User: The target is a bacterial Rieske domain-containing protein: MSDWILIDCDLDDLQLNGKVLKFKNKTIALFKDDKNLMAFGNRCPHRGGSIGNGTLKNGIISCPWHNWKFDSKTGKAIENEIHCLKTYPIEKRNDGVYIKLK

The starting binder is a nanobody: QVQLVESGGGLVQAGGSLRLSCAASGYISSISEMGWFRQAPGKEREGVAAMRLSDGSTLYADSVKGRFTISRDKGKNTVYLQMDSLKPEDTATYYCAALVEESDGSVITQWGQGTQVTVSS

A model of the two together, with the target as the first chain:
């Protein structure tokens, strides 16, 4: 169970917009569709935009700063698939929701 | 820490103009971009205009191109949004935003408190 961290925030207010979580040495963009939670590195590979302030619609994450779009399943940029958001595992447990940062 | 203060919102008739201002203070050397976002009731917050402070390059939402202009003062601590040919669809709370880059490479968005723009027909 190394490196799993409890997400200590209200996840019920996630809707079309994401949420930015700050951990000691990382910022994480968190999104939700229907019943799936997804976590990505918050820094957009395009020009450094803050992804978690964007939206998730129909499987597409949109960075609000520079309009790059990403596939929510893979993290790959639709504009240029060489670029990809780093993804982080999410695990629902009896006592809460956990993220693995390593 | 970065703080942002917007001003210039108000009520205006369709076809009119407004100029928004956003003054940044605090640890402003960490800001890589400044921009404007807007949110109407019941809608998602959307980007309107952004400027990279290092070279002044700009980007606009398609819905405002040709009508809105982002600009800055020489000190680069204040950005403006000139809004011309305003439409009722532009009615929203407008937020100044700063893209803050931290030393570990992480990024966050710092938001202002918002200023209301209402365009009546």
């Amino acid at each position: 169970m190394s490196d799993w961290i409890l997400i200590d925030c209200d996840l019920d207010d996630l809707q079309l917009n994401g949420k930015v979580l700050k951990f000691k040495n990382k910022t994480i963009a968190l999104f939700k569709d229907d019943k799936n939670l997804m976590a990505f590195g918050n820094r957009c590979p395009h020009r450094g935009g803050s992804i978690g302030n964007g939206t998730l619609k129909n499987g597409i994450i949109s960075c609000p700063w520079h309009n790059w779009k990403f596939d929510s399943k893979t993290g790959k940029a639709i504009e240029n698939e060489i670029h990809c958001l780093k993804t982080y595992p999410i695990e629902k447990r009896n006592d809460g929701v956990y993220i693995k940062l390593k | 820490q970065v703080q942002l203060v917007e001003s210039g919102g108000g009520l205006v008739q369709a076809g009119g103009s407004l100029r928004l201002s956003c003054a940044a203070s605090g640890y402003i050397s960490s800001i890589s971009e400044m921009g404007w976002f807007r949110q109407a009731p019941g809608k998602e917050r959307e980007g309107v205009a952004a400027m990279r402070l290092s070279d002044g390059s700009t980007l606009y939402a398609d819905s405002v191109k040709g009508r809105f202009t982002i600009s800055r003062d020489k000190g680069k601590n204040t950005v403006y949004l000139q809004m011309d040919s305003l439409k009722p669809e532009d009615t929203a709370t407008y937020y100044c935003a700063a893209l803050v880059e931290e030393s570990d490479g992480s990024v966050i968005t710092q938001w202002g408190q918002g200023t209301q723009v209402t365009v009546s027909s």

Where do they meet?

Model: The binder covers the target's P64, W65 and H66 and the stretch from N42 to S50, with CDR3 reaching toward K22 and T27. Numbering is sequential along each chain, without an antibody scheme. All structures and effects on binding here are computed from a model's assessment of the interface, and none is measured. Each round mutates the template, meaning the best design so far.

User: What happens with A to G at binder position 98, in CDR3? The alanine only grazes target W65.

Model: Predicted binding is unchanged, so the template stays. Glycine grazes W65 too, suggesting that the methyl group contributes little.

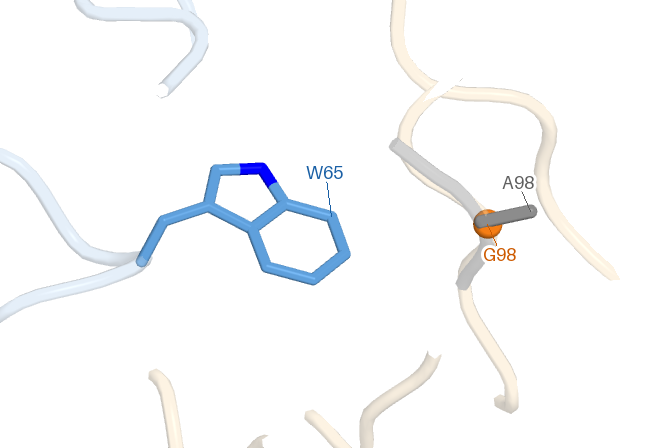
A to G at position 98 beside target W65, with the old side chain gray, the new one orange and target residues blue. These views use one predicted model apiece and draw its polar contacts as dashes; a bond that most other predictions lack is treated as absent in the text.

User: And G to D at position 105, in CDR3, where the backbone hydrogen-bonds to target R43?

Model: The modelled interaction gets stronger, and this becomes the template. D105 lies against target K26 and makes a backbone-to-backbone hydrogen bond with T27, while binder E33 gains a salt bridge to target R47. An acid plausibly suits this lysine-rich edge.

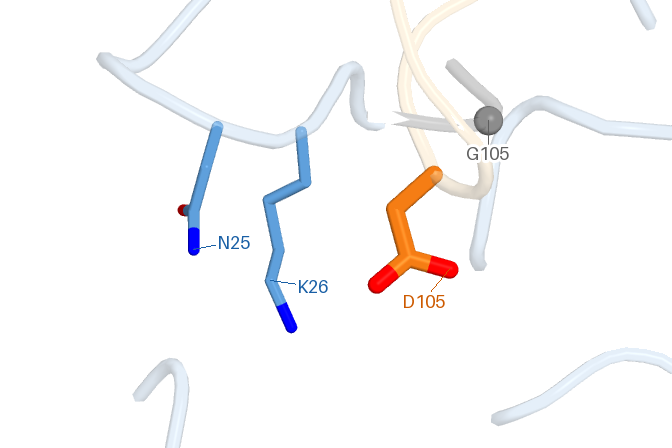
G to D at position 105, with target N25 and K26.

User: Take L to Y at position 59, in CDR2, with D to L at position 104, in CDR3. The leucine rests on target H66, and the aspartate brushes R43.

Model: The pair is predicted to be beneficial, and both are kept. Y59 spans target W65 and H66, whereas L104 still only brushes R43. Extra aromatic contact could explain the gain, though neither mutation is tried alone.

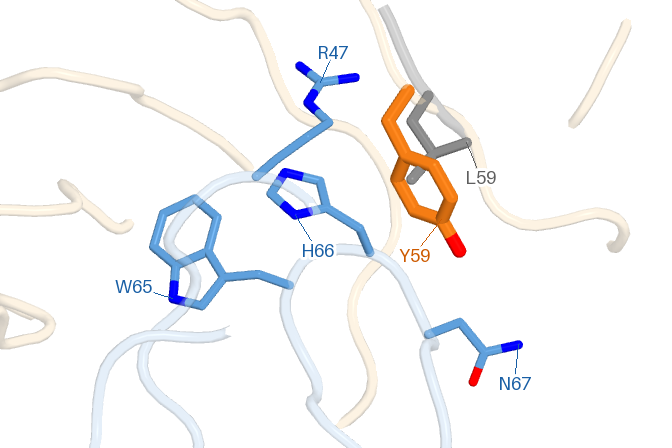
L to Y at position 59, with target R47, W65, H66 and N67.

User: What about L to E at position 99, L to W at 104, D to N at 105 and S to A at 106? L99 contacts target G49, S50 and W65, L104 skims R43, and D105 and S106 meet K26, with D105 also bonding to T27.

Model: Predicted binding is greatly reduced, and the set is dropped. The model finds no reliable arrangement. Burying a charge against W65 may be costly, but the mutations cannot be separated.

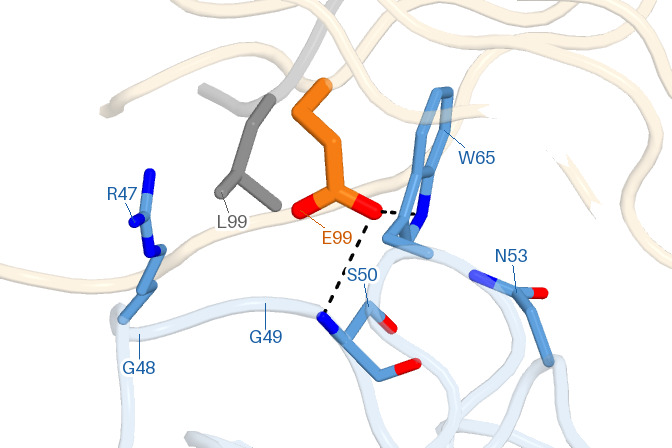
L to E at position 99, with target R47 to S50, N53 and W65.

User: How does Y to P at position 59 fare, given that the tyrosine covers target W65 and H66?

Model: It is expected to be a weaker binder, so tyrosine stays. Proline hardly reaches either residue, and it may also distort the binder's strand.

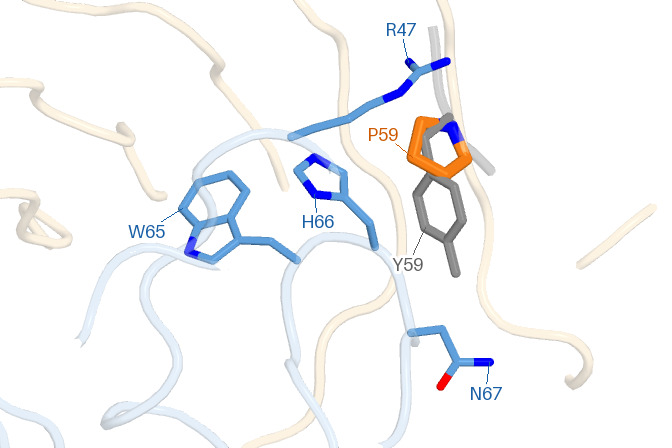
Y to P at position 59, with target R47, W65, H66 and N67.

User: Next is A to D at position 97, a CDR3 residue lying against target W65.

Model: This is far inferior by the score and is discarded. No dependable complex emerges. The likely reason is that a larger, charged group sits poorly in a tight space beside the tryptophan ring.

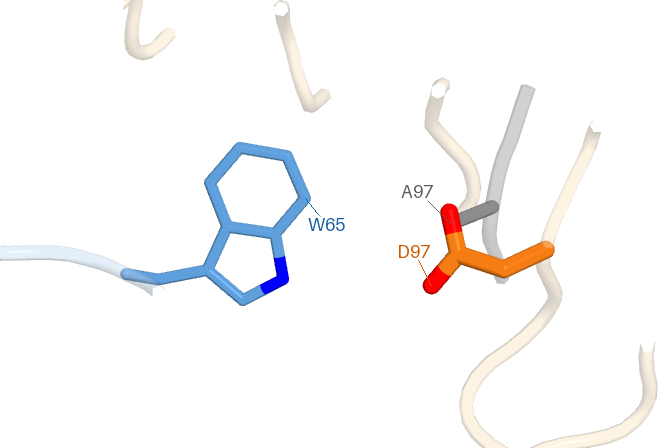
A to D at position 97, with target W65.

User: What of V to I at position 107, in CDR3? Valine touches target N42 and R43, and its backbone bonds to T27 and N42.

Model: The mutation is predicted to be neutral, and valine remains. Isoleucine keeps those contacts and adds target G48, while binder S106 loses K26. The backbone bonds may matter more here than an extra carbon.

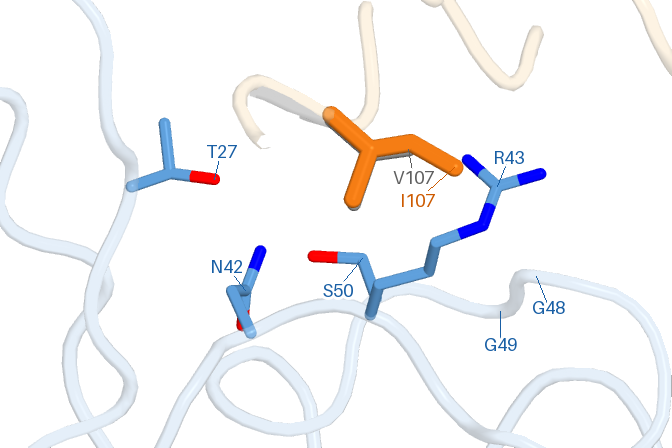
V to I at position 107, with target T27, N42, R43 and G48 to S50.

User: And S to P at position 103? This CDR3 serine hydrogen-bonds to the backbone of target N25.

Model: The modelled interaction gets weaker, so serine is retained. Proline cannot donate that bond. Binder D105 gains a salt bridge to target R43 but loses K26 and T27, suggesting that the stiffer loop settles less favorably.

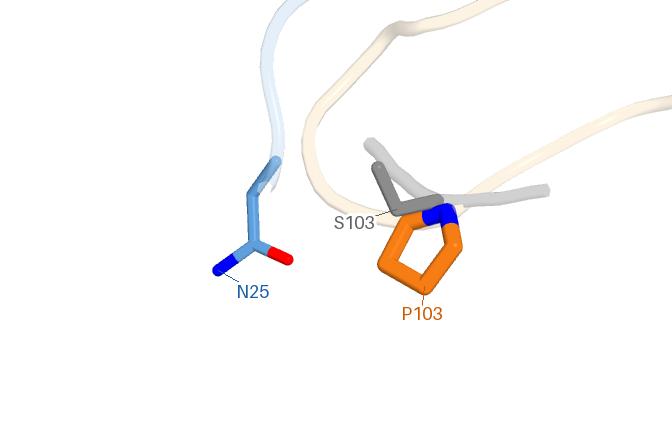
S to P at position 103, with target N25.

User: What does R to A at position 52 do? That CDR2 arginine sits close to target R47.

Model: Predicted binding is improved, giving a new template. Alanine scarcely touches R47, so relief of repulsion between positive charges is the probable cause. Binder Y59 also reaches target N67, and framework residues E44 and R45 pick up target L16 and N17.

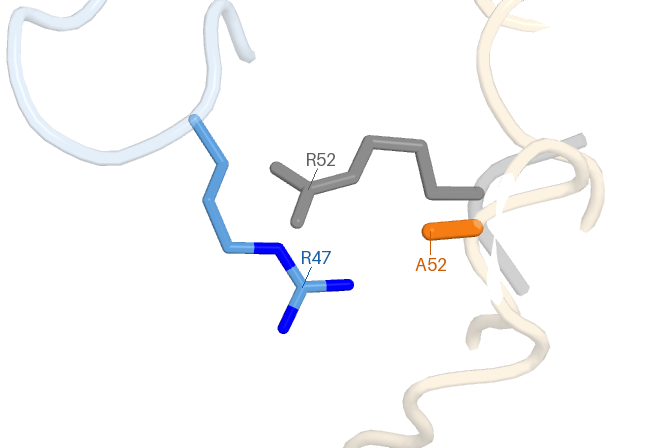
R to A at position 52, with target R47.

User: Consider G to T at position 35, in CDR1, where glycine is just within reach of target W65.

Model: It is predicted to be strongly deleterious, and glycine stays. Threonine does press against W65, but binder A50 loses its own contact with that ring. The added bulk probably keeps the tryptophan from seating properly.

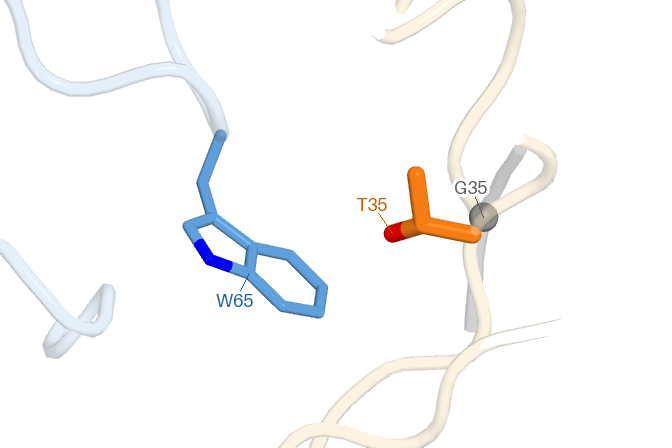
G to T at position 35, with target W65.

User: How about L to G at position 104, where leucine only skims target R43?

Model: Predicted binding is about the same, and the template holds. Glycine lightly touches target N25. Binder D105 loses K26 and T27, while S106 gains a bond to the target's K26 backbone. The leucine side chain appears dispensable.

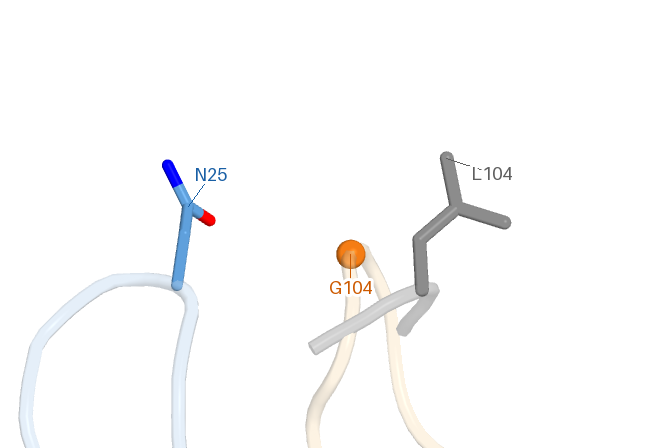
L to G at position 104, with target N25.

User: And Y to F at position 59, now in contact with target W65, H66 and N67?

Model: The score hardly moves, so Y59 remains. Phenylalanine touches the same residues, which implies that the ring matters more than the hydroxyl.

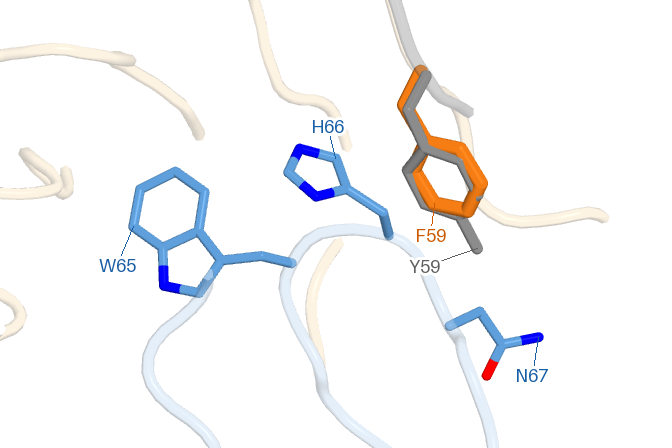
Y to F at position 59, with target W65, H66 and N67.

User: Suppose we combine Y to L at position 59, S to E at 103, S to G at 106 and T to L at 109. Y59 covers target W65 to N67, S103 bonds to N25, S106 touches K26, and T109 hydrogen-bonds to N53 and W65.

Model: This is expected to be a much weaker binder and is set aside. Its placement is too uncertain to read contacts from. Losing the aromatic ring and the hydroxyls at 103 and 109 could all contribute.

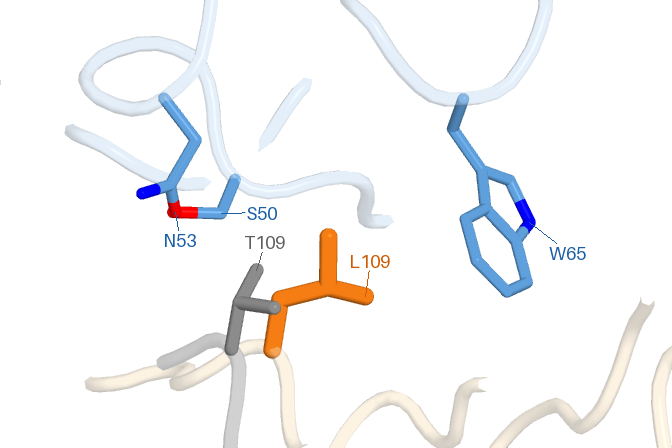
T to L at position 109, with target S50, N53 and W65.

User: What about Y to I at position 59 with D to Y at 105? Y59 lies along target W65 to N67, and D105 meets K26 and T27.

Model: Predicted binding is sharply reduced, so neither is kept. The model cannot place the binder convincingly. The pair removes a ring near W65 and an acid near K26, and either loss might be responsible.

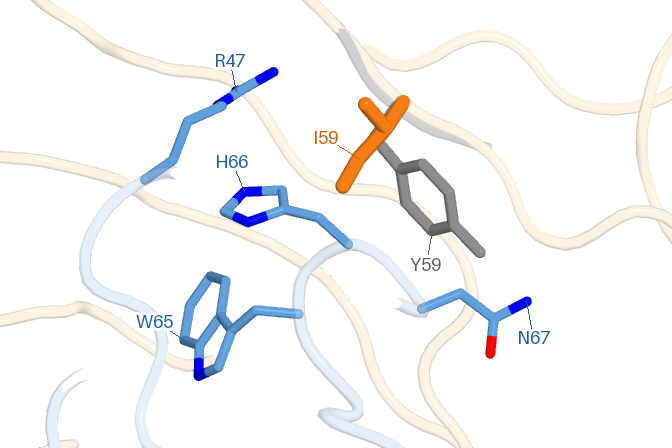
Y to I at position 59, overlaid on the template's pose, with target R47, W65, H66 and N67.

User: How does L to S at position 99 do? Leucine sits against target G49 and W65.

Model: The variant is inferior by the score, and leucine stays. Serine still touches both and adds hydrogen bonds to the target backbone at G48 and S50, but binder E33 loses its R47 salt bridge and some H66 contact. The polar bonds apparently do not replace leucine's nonpolar bulk.

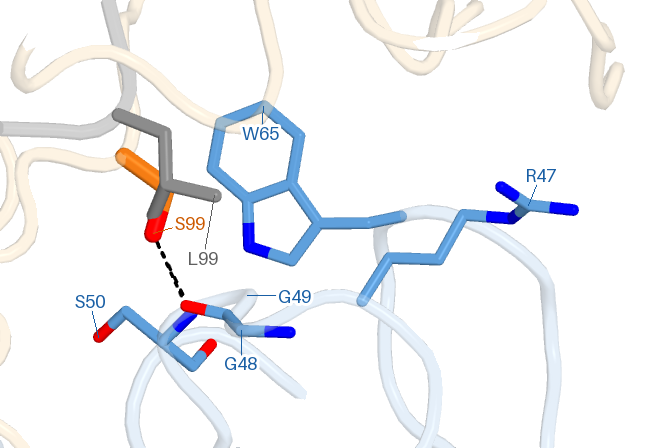
L to S at position 99, with target R47 to S50 and W65.

User: And L to S at position 99 together with E to Q at 102? Besides the leucine's contacts with target G49 and W65, this involves a CDR3 salt bridge to K22.

Model: The modelled interaction gets much weaker, and the template stands. S99 again bonds to the target backbone, while Q102 has no lasting contact. Since serine alone costs less, letting go of target K22 probably adds to the loss.

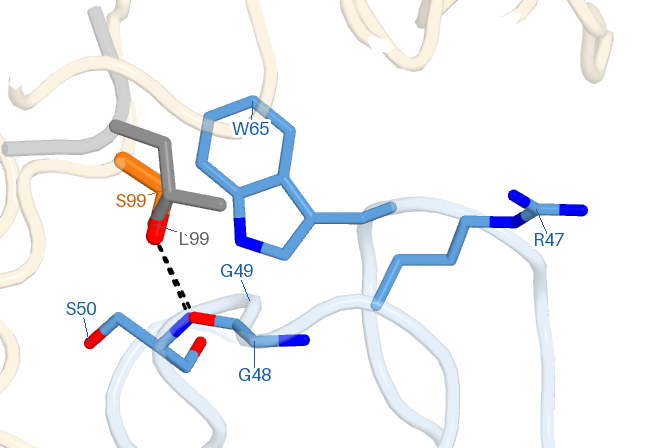
L to S at position 99 in the paired variant, with target R47 to S50 and W65.

User: Next come E to F at position 33, G to L at 35, S to Y at 57 and T to V at 109. CDR1's E33 pairs with target R47, bonds to H66 and touches W65. G35 grazes W65, CDR2's S57 grazes R47, and T109 bonds to N53 and W65.

Model: Together they are predicted to be highly deleterious and are dropped. No trustworthy binding geometry appears. Crowding at 35 would fit the threonine result, but the polar side chains at 33 and 109 disappear too.

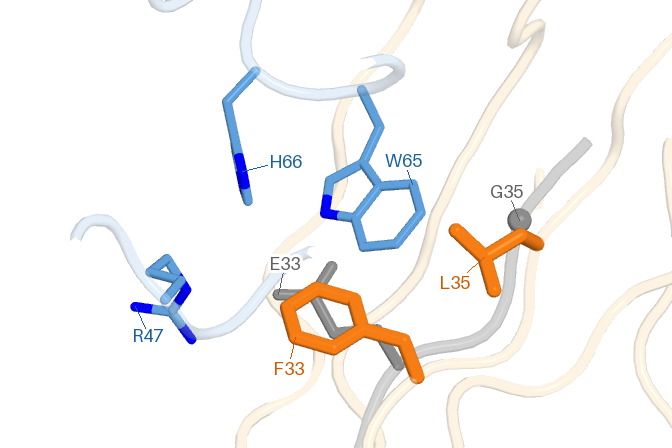
E to F at position 33 and G to L at 35, with target R47, W65 and H66.

User: What about G to Y at position 35, L to N at 99, S to I at 103 and S to L at 106? G35 borders target W65, L99 contacts G49 and W65, S103 bonds to N25, and S106 touches K26.

Model: The design is far inferior by the score and is not kept. The model leaves its position unresolved. Bulk at 35 and polarity at 99 echo earlier losses, though neither is isolated here.

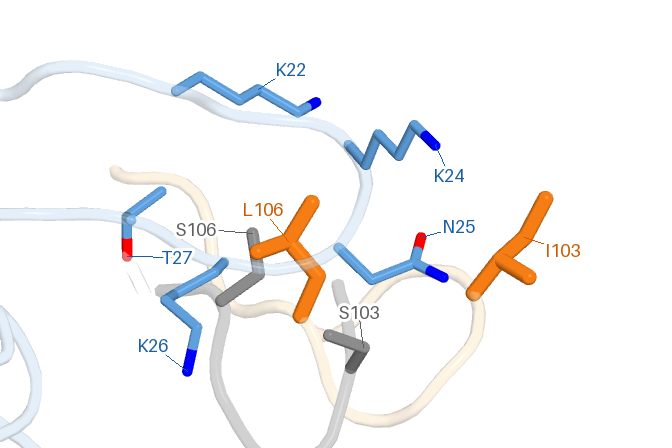
S to L at position 106 and S to I at 103, overlaid on the template's pose, with target K22 and K24 to T27.

User: And S to Y at position 32, E to L at 102, S to G at 106 and I to L at 108? CDR1's S32 has no steady contact, E102 pairs with target K22, S106 touches K26, and I108 brushes T27 and S50.

Model: This is expected to be a stronger binder and becomes the template. Y32 rests on target G48 and hydrogen-bonds to its backbone. L102 lies against target K22 and N25, so the salt bridge is not essential in this combination. G106 and L108 touch the target only lightly, and the backbones of binder S57 and T58 now bond to target R47. The new contacts plausibly help, but no single mutation can be credited.

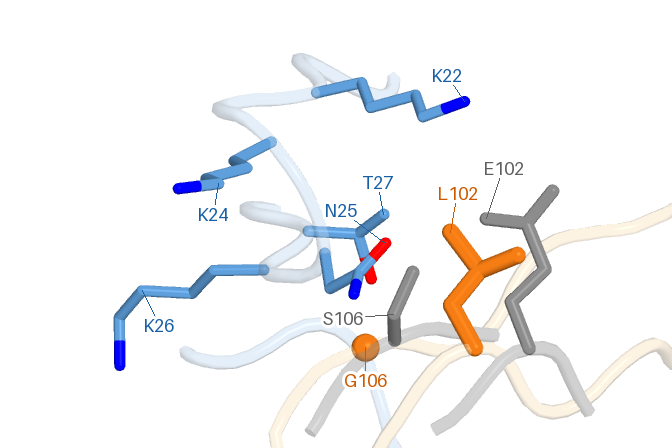
E to L at position 102 and S to G at 106, with target K22 and K24 to T27.

User: Which design is best overall?

Model: That one, which has a confidently modelled interface and is predicted to bind far better than the start. It carries Y32, A52, Y59, L102, L104, D105, G106 and L108: QVQLVESGGGLVQAGGSLRLSCAASGYISSIYEMGWFRQAPGKEREGVAAMALSDGSTYYADSVKGRFTISRDKGKNTVYLQMDSLKPEDTATYYCAALVELSLDGVLTQWGQGTQVTVSS

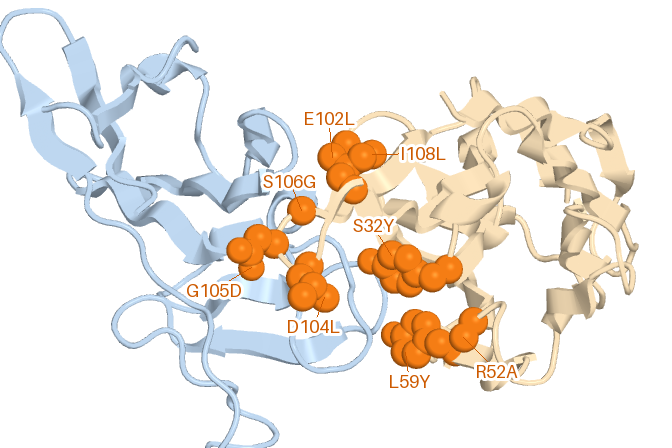
The whole final complex, with the target pale blue, the binder pale orange and side chains that differ from the start as orange spheres.

User: So what does this target want from a binder?

Model: The predictions favor a snug, mostly nonpolar seat for target W65, formed by binder F37, A50, A97 and L99, with glycine leaving room at 35 and an aromatic ring at 59. At its rim, binder E33 and T109 supply hydrogen bonds, though neither is tested alone.

Around the target's positive charges, the best design places E33 by R47, E101 by R43 and D105 by K26, with a small neutral residue at 52. Its CDR3 follows target N25, T27, N42 and R43 through S103's hydroxyl and the backbone from 103 to 107. Y32 and L102 extend the contact, but are supported only as part of a group.

The predictions argue against arginine at 52, added bulk at 35, an acid at 97, a small polar residue at 99, and proline at 59 or 103.